The target is a DUF4176 domain-containing protein from Clostridia: MFTGVLPIGSVVLLKNSTKKLMIIGFAQVSANDPDKVYDYVGCVFPEGFIGPDQTFLFDSHQVEKIFAVGYQDEEQMSFKTRVDEALAEIRRKESETQNEKE

The starting binder is a nanobody: EVQLQASGGGLVQAGGSLRLSCAASRSFLSGFGMGWYRQAPGKQRELVASITVKGSTNYPDSVKGRFAISRDNAENTVYLQMNSLKPEDTAVYYCNTEQGRRGAFWGQGTQVTVSS

The predicted pose of the binder on its target:
């Protein structure tokens, strides 16, 4: 039972996919849509990081199944708190920007 | 170096047909939903067809009934059959995964030009 972001090293399956991904990072944008910040970046499992065009961006709501949760310790939990706070602020600002453009 | 190579474009008269192909260099890409997109000069790229990993398809009203997407996972290839082509379909056509990629490179695409 997890709230906020999963740790790096977690292995997940997304909706509308059959290829597992491993989480390797957080809070990133695509070169194709700089206005959208995603919760996660993942590499293909088990191949690993092959290059940035083979790393995938996704949000928590897209996760269909979790196969493994990455390593957790006090350092990781402190970092998770900062990431969760940063993402919450980003989501707040995105909501404000969307309202201004309307 | 994962590549999605679109091909099959060209010059065609209005009312004609073209079939585009999109070859993937890596088999794991068949594990994601795929889409065809197009971009005319000065316009934003738009989705014109999508297909899920289970084979369900979706189209915007502007092309529904005229375009058909299909995939062959054994050949790691996605196709777009375009019928009853109109000058408004003139664009560079791209294929890509529906799932976003961090360094998503759209590739060169394939030019489709529909003349009157």
């Amino acid at each position: 039972m997890f709230t906020g972001v999963l740790p790096i090293g977690s292995v997940v399956l997304l909706k509308n996919s059959t290829k597992k991904l491993m989480i390797i990072g957080f809070a990133q944008v695509s070169a194709n849509d700089p206005d959208k910040v995603y919760d996660y970046v993942g590499c293909v499992f088990p191949e690993g990081f092959i290059g940035p065009d083979q790393t995938f961006l996704f949000d928590s709501h897209q996760v269909e199944k979790i196969f493994a949760v990455g390593y957790q310790d006090e350092e990781q939990m402190s970092f998770k708190t900062r990431v969760d706070e940063a993402l919450a602020e980003i989501r707040r600002k995105e909501s404000e920007t969307q309202n201004e453009k309307e | 170096e994962v590549q999605l190579q679109a091909s099959g474009g060209g010059l065609v008269q209005a009312g004609g047909s073209l079939r585009l192909s999109c070859a993937a260099s890596r088999s794991f890409l068949s594990g994601f939903g795929m889409g065809w997109y197009r971009q005319a000069p000065g316009k934003q790229r738009e989705l014109v067809a999508s297909i899920t990993v289970k084979g369900s398809t979706n189209y915007p009203d502007s092309v529904k009934g005229r375009f058909a997407i299909s995939r062959d996972n054994a050949e790691n290839t996605v196709y777009l059959q375009m019928n009853s082509l109109k000058p408004e379909d003139t664009a560079v056509y791209y294929c890509n995964t529906e799932q976003g990629r961090r360094g998503a490179f759209w590739g060169q695409g394939t030019q489709v030009t529909v003349s009157s």

The site combines target strand residues, including Val44, Phe56 and Leu57, with loops around Asn16, Ala31 and Asp53. The binder's CDR1 and CDR2 loops meet the Asn16 loop, while its CDR3 forms hydrogen bonds along the target's backbone. All effects on binding described here, like the structures, are computed rather than measured.

Each variant edits the parent sequence, meaning the best binder so far, and edits carry forward only where stated. Numbering is sequential along each chain and follows no antibody scheme.

Q: Does a variant with arginine 26 to serine, glutamate 98 to threonine, arginine 102 to alanine and glycine 103 to glutamine retain less affinity than the parent sequence?

A: No, it is predicted to hold more, and all four edits carry forward. Ala102 gives up arginine's contacts with target Gln28 and Leu57, but keeps its backbone bonds and nestles against target Pro52 and Thr55. Gln103 adds packing against target Ala31 and Pro52. A closer fit may explain the gain, though no edit is isolated.

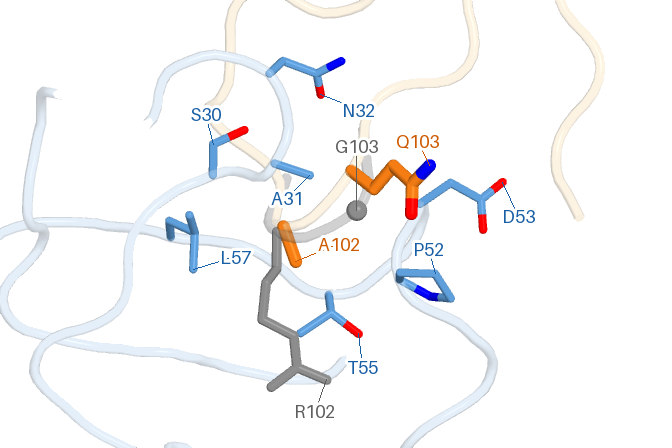
Arginine 102 to alanine and glycine 103 to glutamine near target Ala31, Pro52 and Thr55, with old side chains gray, new ones orange and target residues blue. Here and below, any dashes link polar atoms that lie close in one sampled model; some don't hold up in repeat predictions, and the text doesn't count them.

Q: Is binding preserved, improved or reduced following glycine 31 to aspartate and arginine 101 to proline?

A: Greatly reduced, in the prediction, with no reliable placement of the binder. The parent's Gly31 and Arg101 both form backbone hydrogen bonds with the target. Proline's rigid ring and missing amide hydrogen could disrupt that arrangement, though aspartate may contribute.

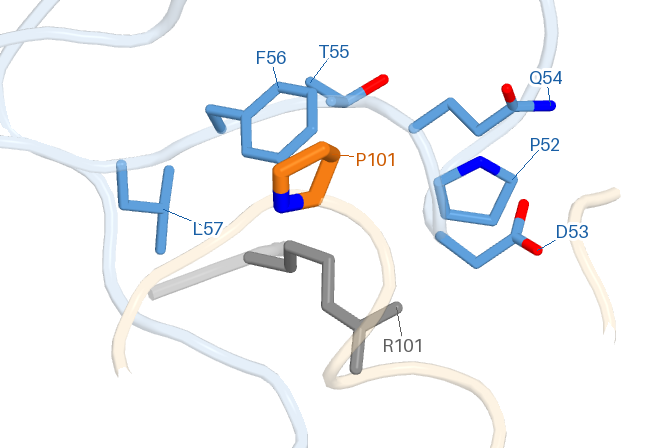
Arginine 101 to proline, overlaid on the parent's pose, near target Asp53 and Phe56.

Q: In which direction do phenylalanine 32 to aspartate, threonine 52 to isoleucine, alanine 102 to glycine and phenylalanine 105 to tryptophan push binding?

A: Sharply downward, as modelled, leaving the pose uncertain. The parent's Phe32 rests against target Ser17, Lys19 and Phe56. Replacing its ring with a small, charged group is one plausible cause.

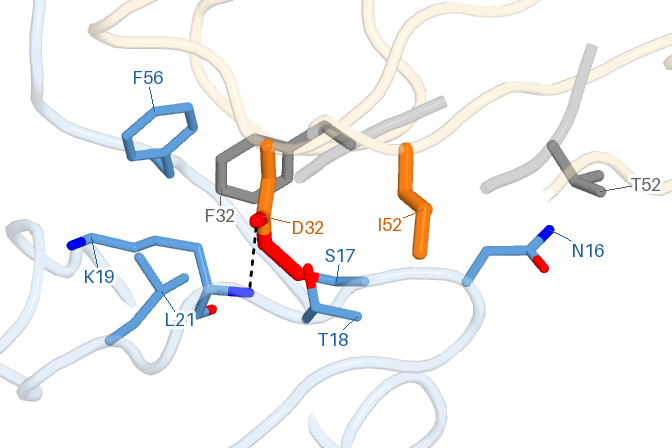
Phenylalanine 32 to aspartate and threonine 52 to isoleucine near target Asn16, Lys19 and Phe56.

Q: What happens to binding with serine 26 to threonine, phenylalanine 28 to leucine and threonine 52 to isoleucine?

A: Predicted binding decreases. The binder's Phe28 lies against target Lys19, Val44 and Gln54, whereas leucine only grazes that area. Ile52 maintains contact with target Asn16, so the lost ring seems the likelier cause.

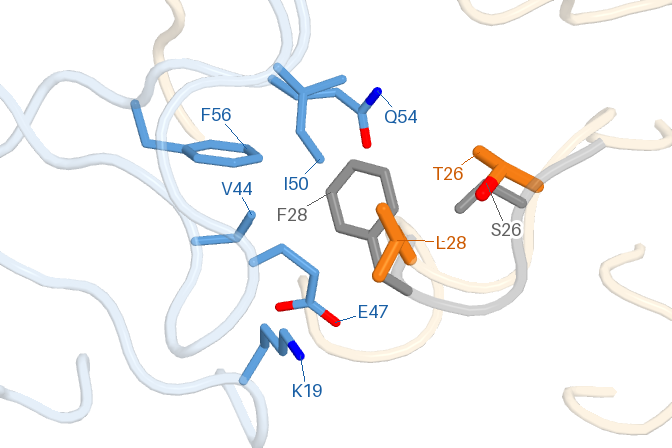
Phenylalanine 28 to leucine and serine 26 to threonine near target Lys19, Val44 and Gln54.

Q: Do glycine 100 to histidine and phenylalanine 105 to tryptophan rate as positive, negative or null for affinity?

A: Null, most likely, as computed. His100 adds packing and a hydrogen bond with target Tyr38. Trp105 gains a backbone bond to target Asp53, but binder Val2 and Gln103 lose theirs, so gains and losses may cancel.

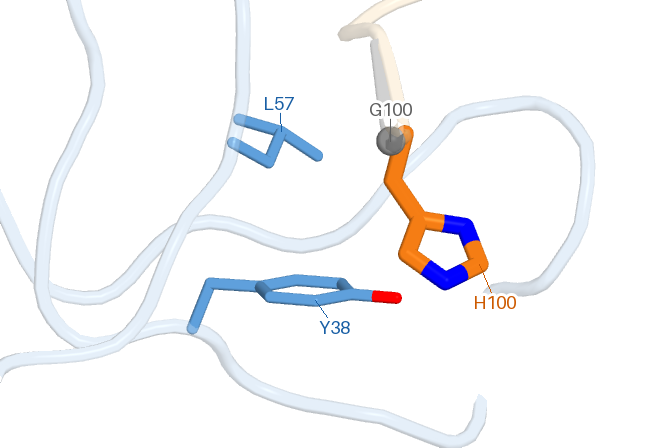
Glycine 100 to histidine near target Tyr38 and Leu57.

Q: What is the verdict on serine 26 to asparagine, phenylalanine 28 to serine and arginine 101 to glutamate?

A: Very unfavourable; predicted binding plunges, and no dependable pose emerges. Serine probably cannot fill the space of the binder's Phe28, and Glu101 would bring a negative charge toward target Asp53, inviting repulsion.

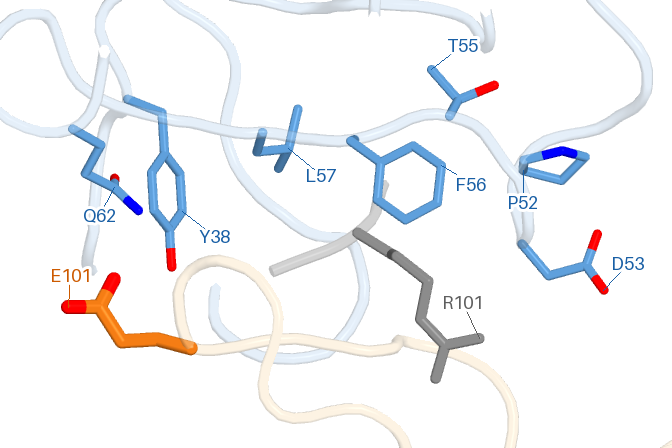
Arginine 101 to glutamate, overlaid on the parent's pose, near target Asp53 and Phe56.

Q: Does a variant with phenylalanine 28 to tyrosine, serine 30 to arginine and phenylalanine 32 to glycine retain less affinity than the parent sequence?

A: Yes, it is expected to retain far less, and its placement is unresolved. Both binder rings that touch target Lys19 change. Removing the Phe32 side chain is the more drastic edit, though its share is unknown.

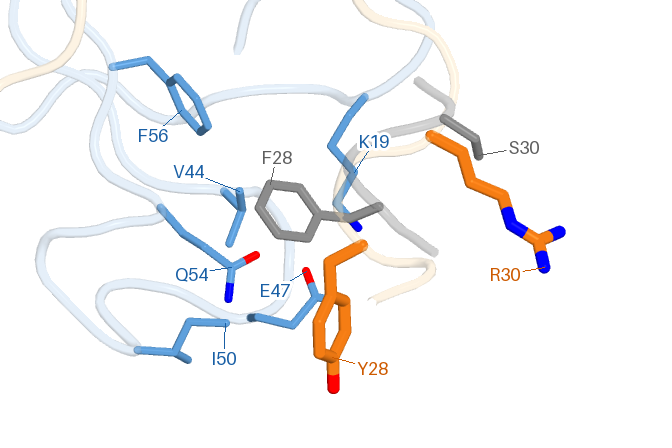
Phenylalanine 28 to tyrosine and serine 30 to arginine near target Lys19 and Val44.

Q: Is binding preserved, improved or reduced following glycine 31 to serine, glutamine 99 to aspartate and glycine 100 to phenylalanine?

A: Predicted binding is much reduced, with no trustworthy pose. The parent's Gln99 and Gly100 bond to the backbone of target Leu57. Added charge or a bulky hydrophobic ring might disturb this stretch, but the contacts cannot identify the cause.

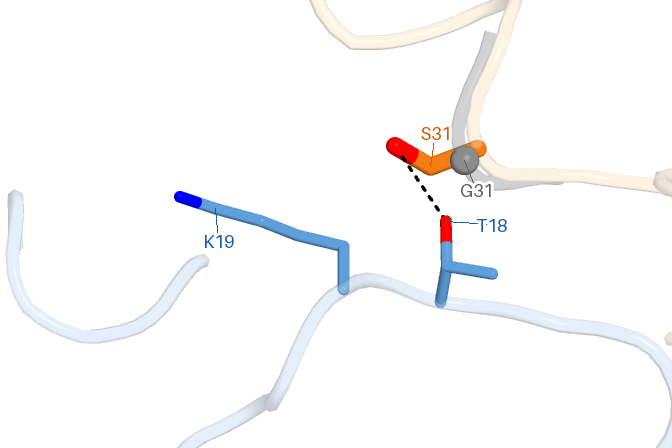
Glycine 31 to serine near target Thr18 and Lys19.

Q: In which direction do phenylalanine 32 to aspartate, glycine 33 to proline and arginine 101 to isoleucine push binding?

A: Steeply downward, by prediction, and the binder finds no clear position. Its Phe32 and Arg101 both lean on target Phe56 in the parent, so this variant may remove support from two loops at once.

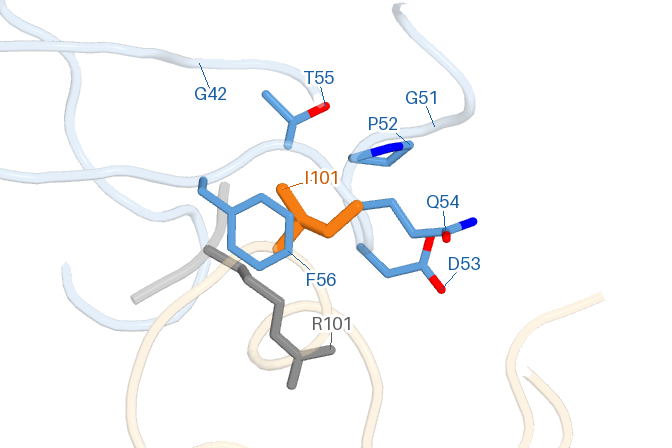
Arginine 101 to isoleucine, overlaid on the parent's pose, near target Asp53 and Phe56.

Q: What happens to binding with serine 26 to glutamine and arginine 101 to proline?

A: Modelled binding decreases greatly. Pro101 meets target Leu14, Leu21 and Phe56 but lacks arginine's bonds to target Ser30 and Asp53. The pose shifts, and CDR2 loses contacts with target Asn16. Since binder position 26 stays peripheral, proline is the likelier cause.

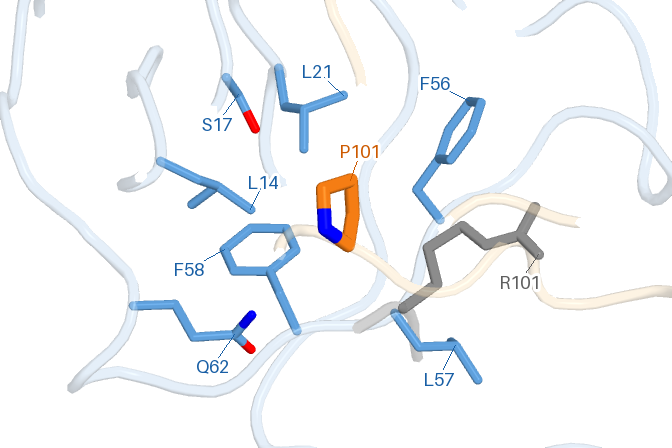
Arginine 101 to proline near target Leu14, Leu21 and Phe56, with the parent overlaid on the new pose.

Q: Do glycine 31 to serine, glycine 100 to histidine and phenylalanine 105 to methionine rate as positive, negative or null for affinity?

A: Positive, most likely, as computed, and all three carry forward. Ser31 trades a bond to target Ser17 for a second to Thr18 and contact with Lys19. Met105 keeps packing against target Asp53 and adds a backbone bond to it. His100 reaches target Tyr38, as it does in the earlier neutral variant, which suggests the other edits matter more.

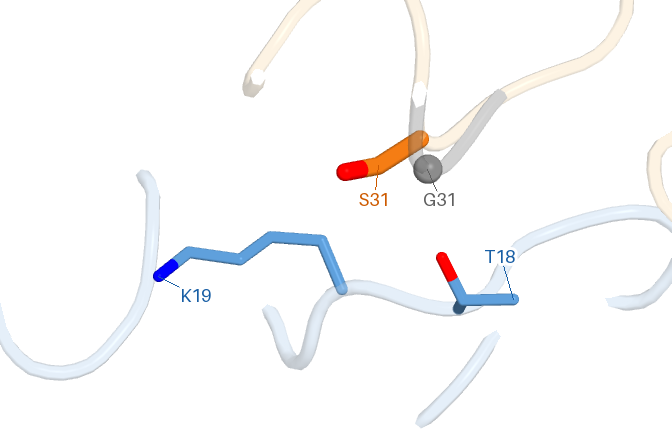
Glycine 31 to serine beside target Thr18 and Lys19.

Q: What is the verdict on threonine 52 to leucine and glutamine 99 to serine?

A: Neutral; predicted binding is about flat. Leu52 still touches target Asn16. Ser99 keeps contact with target Phe56 but loses the bond to target Leu57, which therefore appears dispensable here.

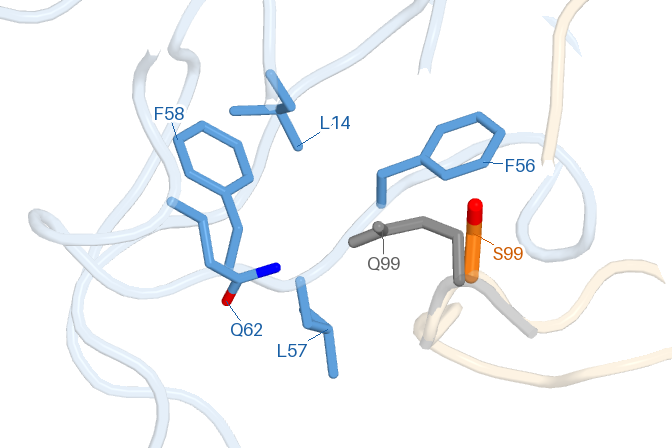
Glutamine 99 to serine near target Phe56 and Leu57.

Q: Does a variant with serine 26 to arginine and histidine 100 to glycine retain less affinity than the parent sequence?

A: No, it is predicted to hold more, and both reversions carry forward. Gly100 loses contact with target Tyr38 while keeping the backbone bond to Leu57, and neither residue at binder position 26 engages the target steadily. Binder Phe28 gains a backbone bond to target Gln54, but the contacts do not clearly explain the improvement.

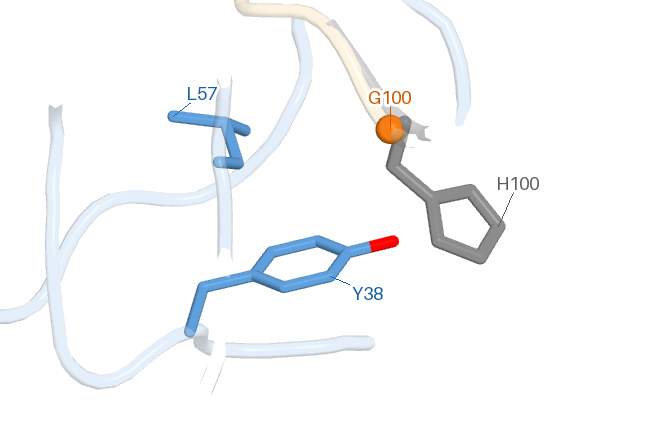
Histidine 100 to glycine near target Tyr38 and Leu57.

Q: Is binding preserved, improved or reduced following serine 27 to histidine, phenylalanine 32 to serine, glutamine 99 to histidine and alanine 102 to serine?

A: Heavily reduced, as modelled, without a reliable pose. The parent's Phe32 now spans target Ser17, Lys19, Leu21 and Phe56, a surface that serine is unlikely to cover. The CDR3 edits may add to the loss.

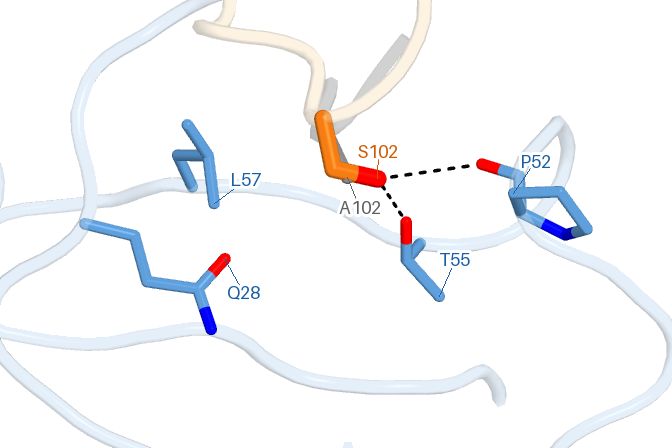
Alanine 102 to serine near target Pro52 and Thr55.

Q: In which direction do leucine 29 to phenylalanine, glutamine 103 to arginine and methionine 105 to phenylalanine push binding?

A: Downward, by prediction. Arg103 preserves glutamine's contacts, but Phe29 loses touch with target Phe56, and Phe105 lacks the backbone bond to target Asp53. Binder Phe28 also leaves target Lys19, Val44 and Glu47, perhaps displaced by its larger neighbour.

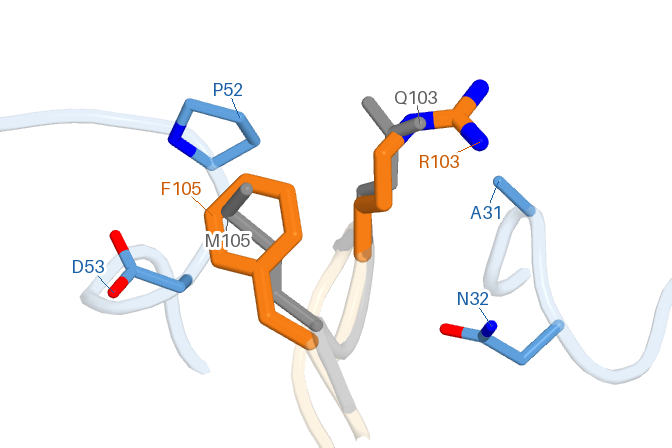
Glutamine 103 to arginine and methionine 105 to phenylalanine near target Ala31, Pro52 and Asp53.

Q: What happens to binding with serine 31 to threonine, phenylalanine 32 to isoleucine, glycine 33 to methionine and threonine 98 to valine?

A: Computed binding decreases sharply, and the pose is uncertain. The parent's Ser31 and Gly33 pair with the backbone of target Thr18 and Asn16. Larger neighbours around a branched substitute for Phe32 may spoil that close approach.

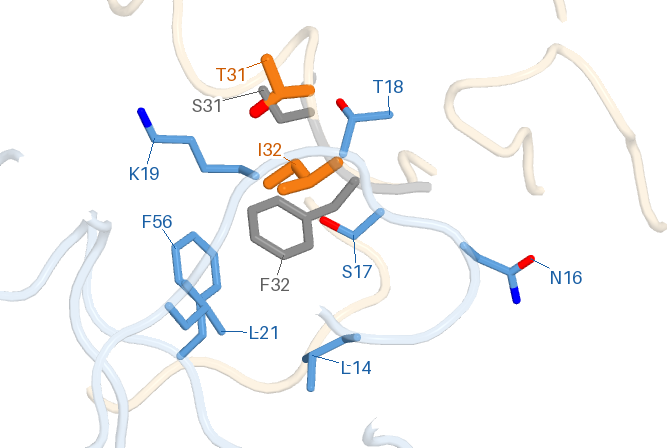
Phenylalanine 32 to isoleucine and serine 31 to threonine near target Thr18, Leu21 and Phe56.

Q: Do serine 27 to tyrosine, arginine 101 to lysine, alanine 102 to serine and methionine 105 to leucine rate as positive, negative or null for affinity?

A: Strongly negative, according to the prediction. Lys101 bonds to the backbone of target Leu57 but loses arginine's salt bridge with Asp53 and packing against Phe56. Ser102 loses backbone bonds to target Ala31 and Thr55, and Leu105 makes no lasting contact. Keeping the positive charge seems insufficient to hold this edited loop in place.

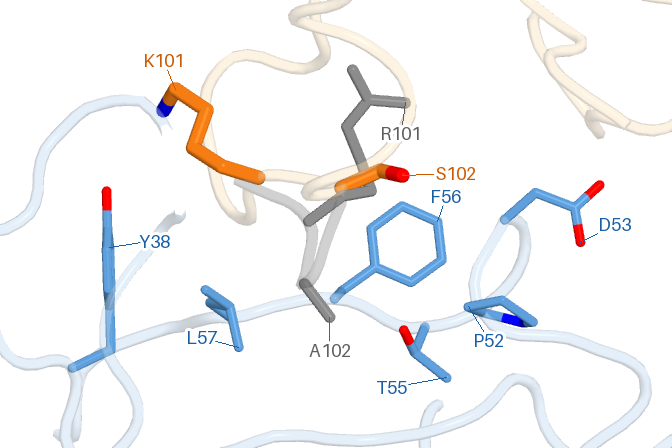
Arginine 101 to lysine and alanine 102 to serine near target Asp53, Thr55 and Phe56.

The best design, predicted to bind far better than the start, carries glycine 31 to serine, glutamate 98 to threonine, arginine 102 to alanine, glycine 103 to glutamine and phenylalanine 105 to methionine: EVQLQASGGGLVQAGGSLRLSCAASRSFLSSFGMGWYRQAPGKQRELVASITVKGSTNYPDSVKGRFAISRDNAENTVYLQMNSLKPEDTAVYYCNTTQGRAQAMWGQGTQVTVSS

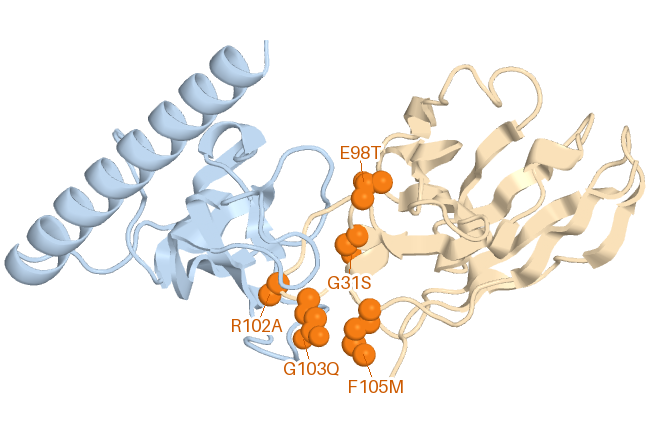
The final complex, with the target pale blue, the binder pale orange and side chains that differ from the start as orange spheres.

The predictions favour phenylalanine at two CDR1 positions: 28, against target Lys19, Val44, Glu47 and Ile50, and 32, against target Ser17, Lys19, Leu21 and Phe56. They also favour arginine at binder position 101, where it both pairs with target Asp53 and rests on Phe56. Every variant replacing one of these three fares worse, though always alongside other edits.

Around these anchors, the favoured binder relies on backbone hydrogen bonds. Its small Ser31 and Gly33 sit beside the target's Asn16 loop, Gly100 pairs with target Leu57, and Ala102, Gln103 and Met105 fit along target Pro52 to Thr55. Binder positions 52 and 99 appear to tolerate some change. The predictions argue against shrinking the aromatic anchors, putting proline or an acid at binder position 101, or assuming that an extra contact, such as one with target Tyr38, makes a better design.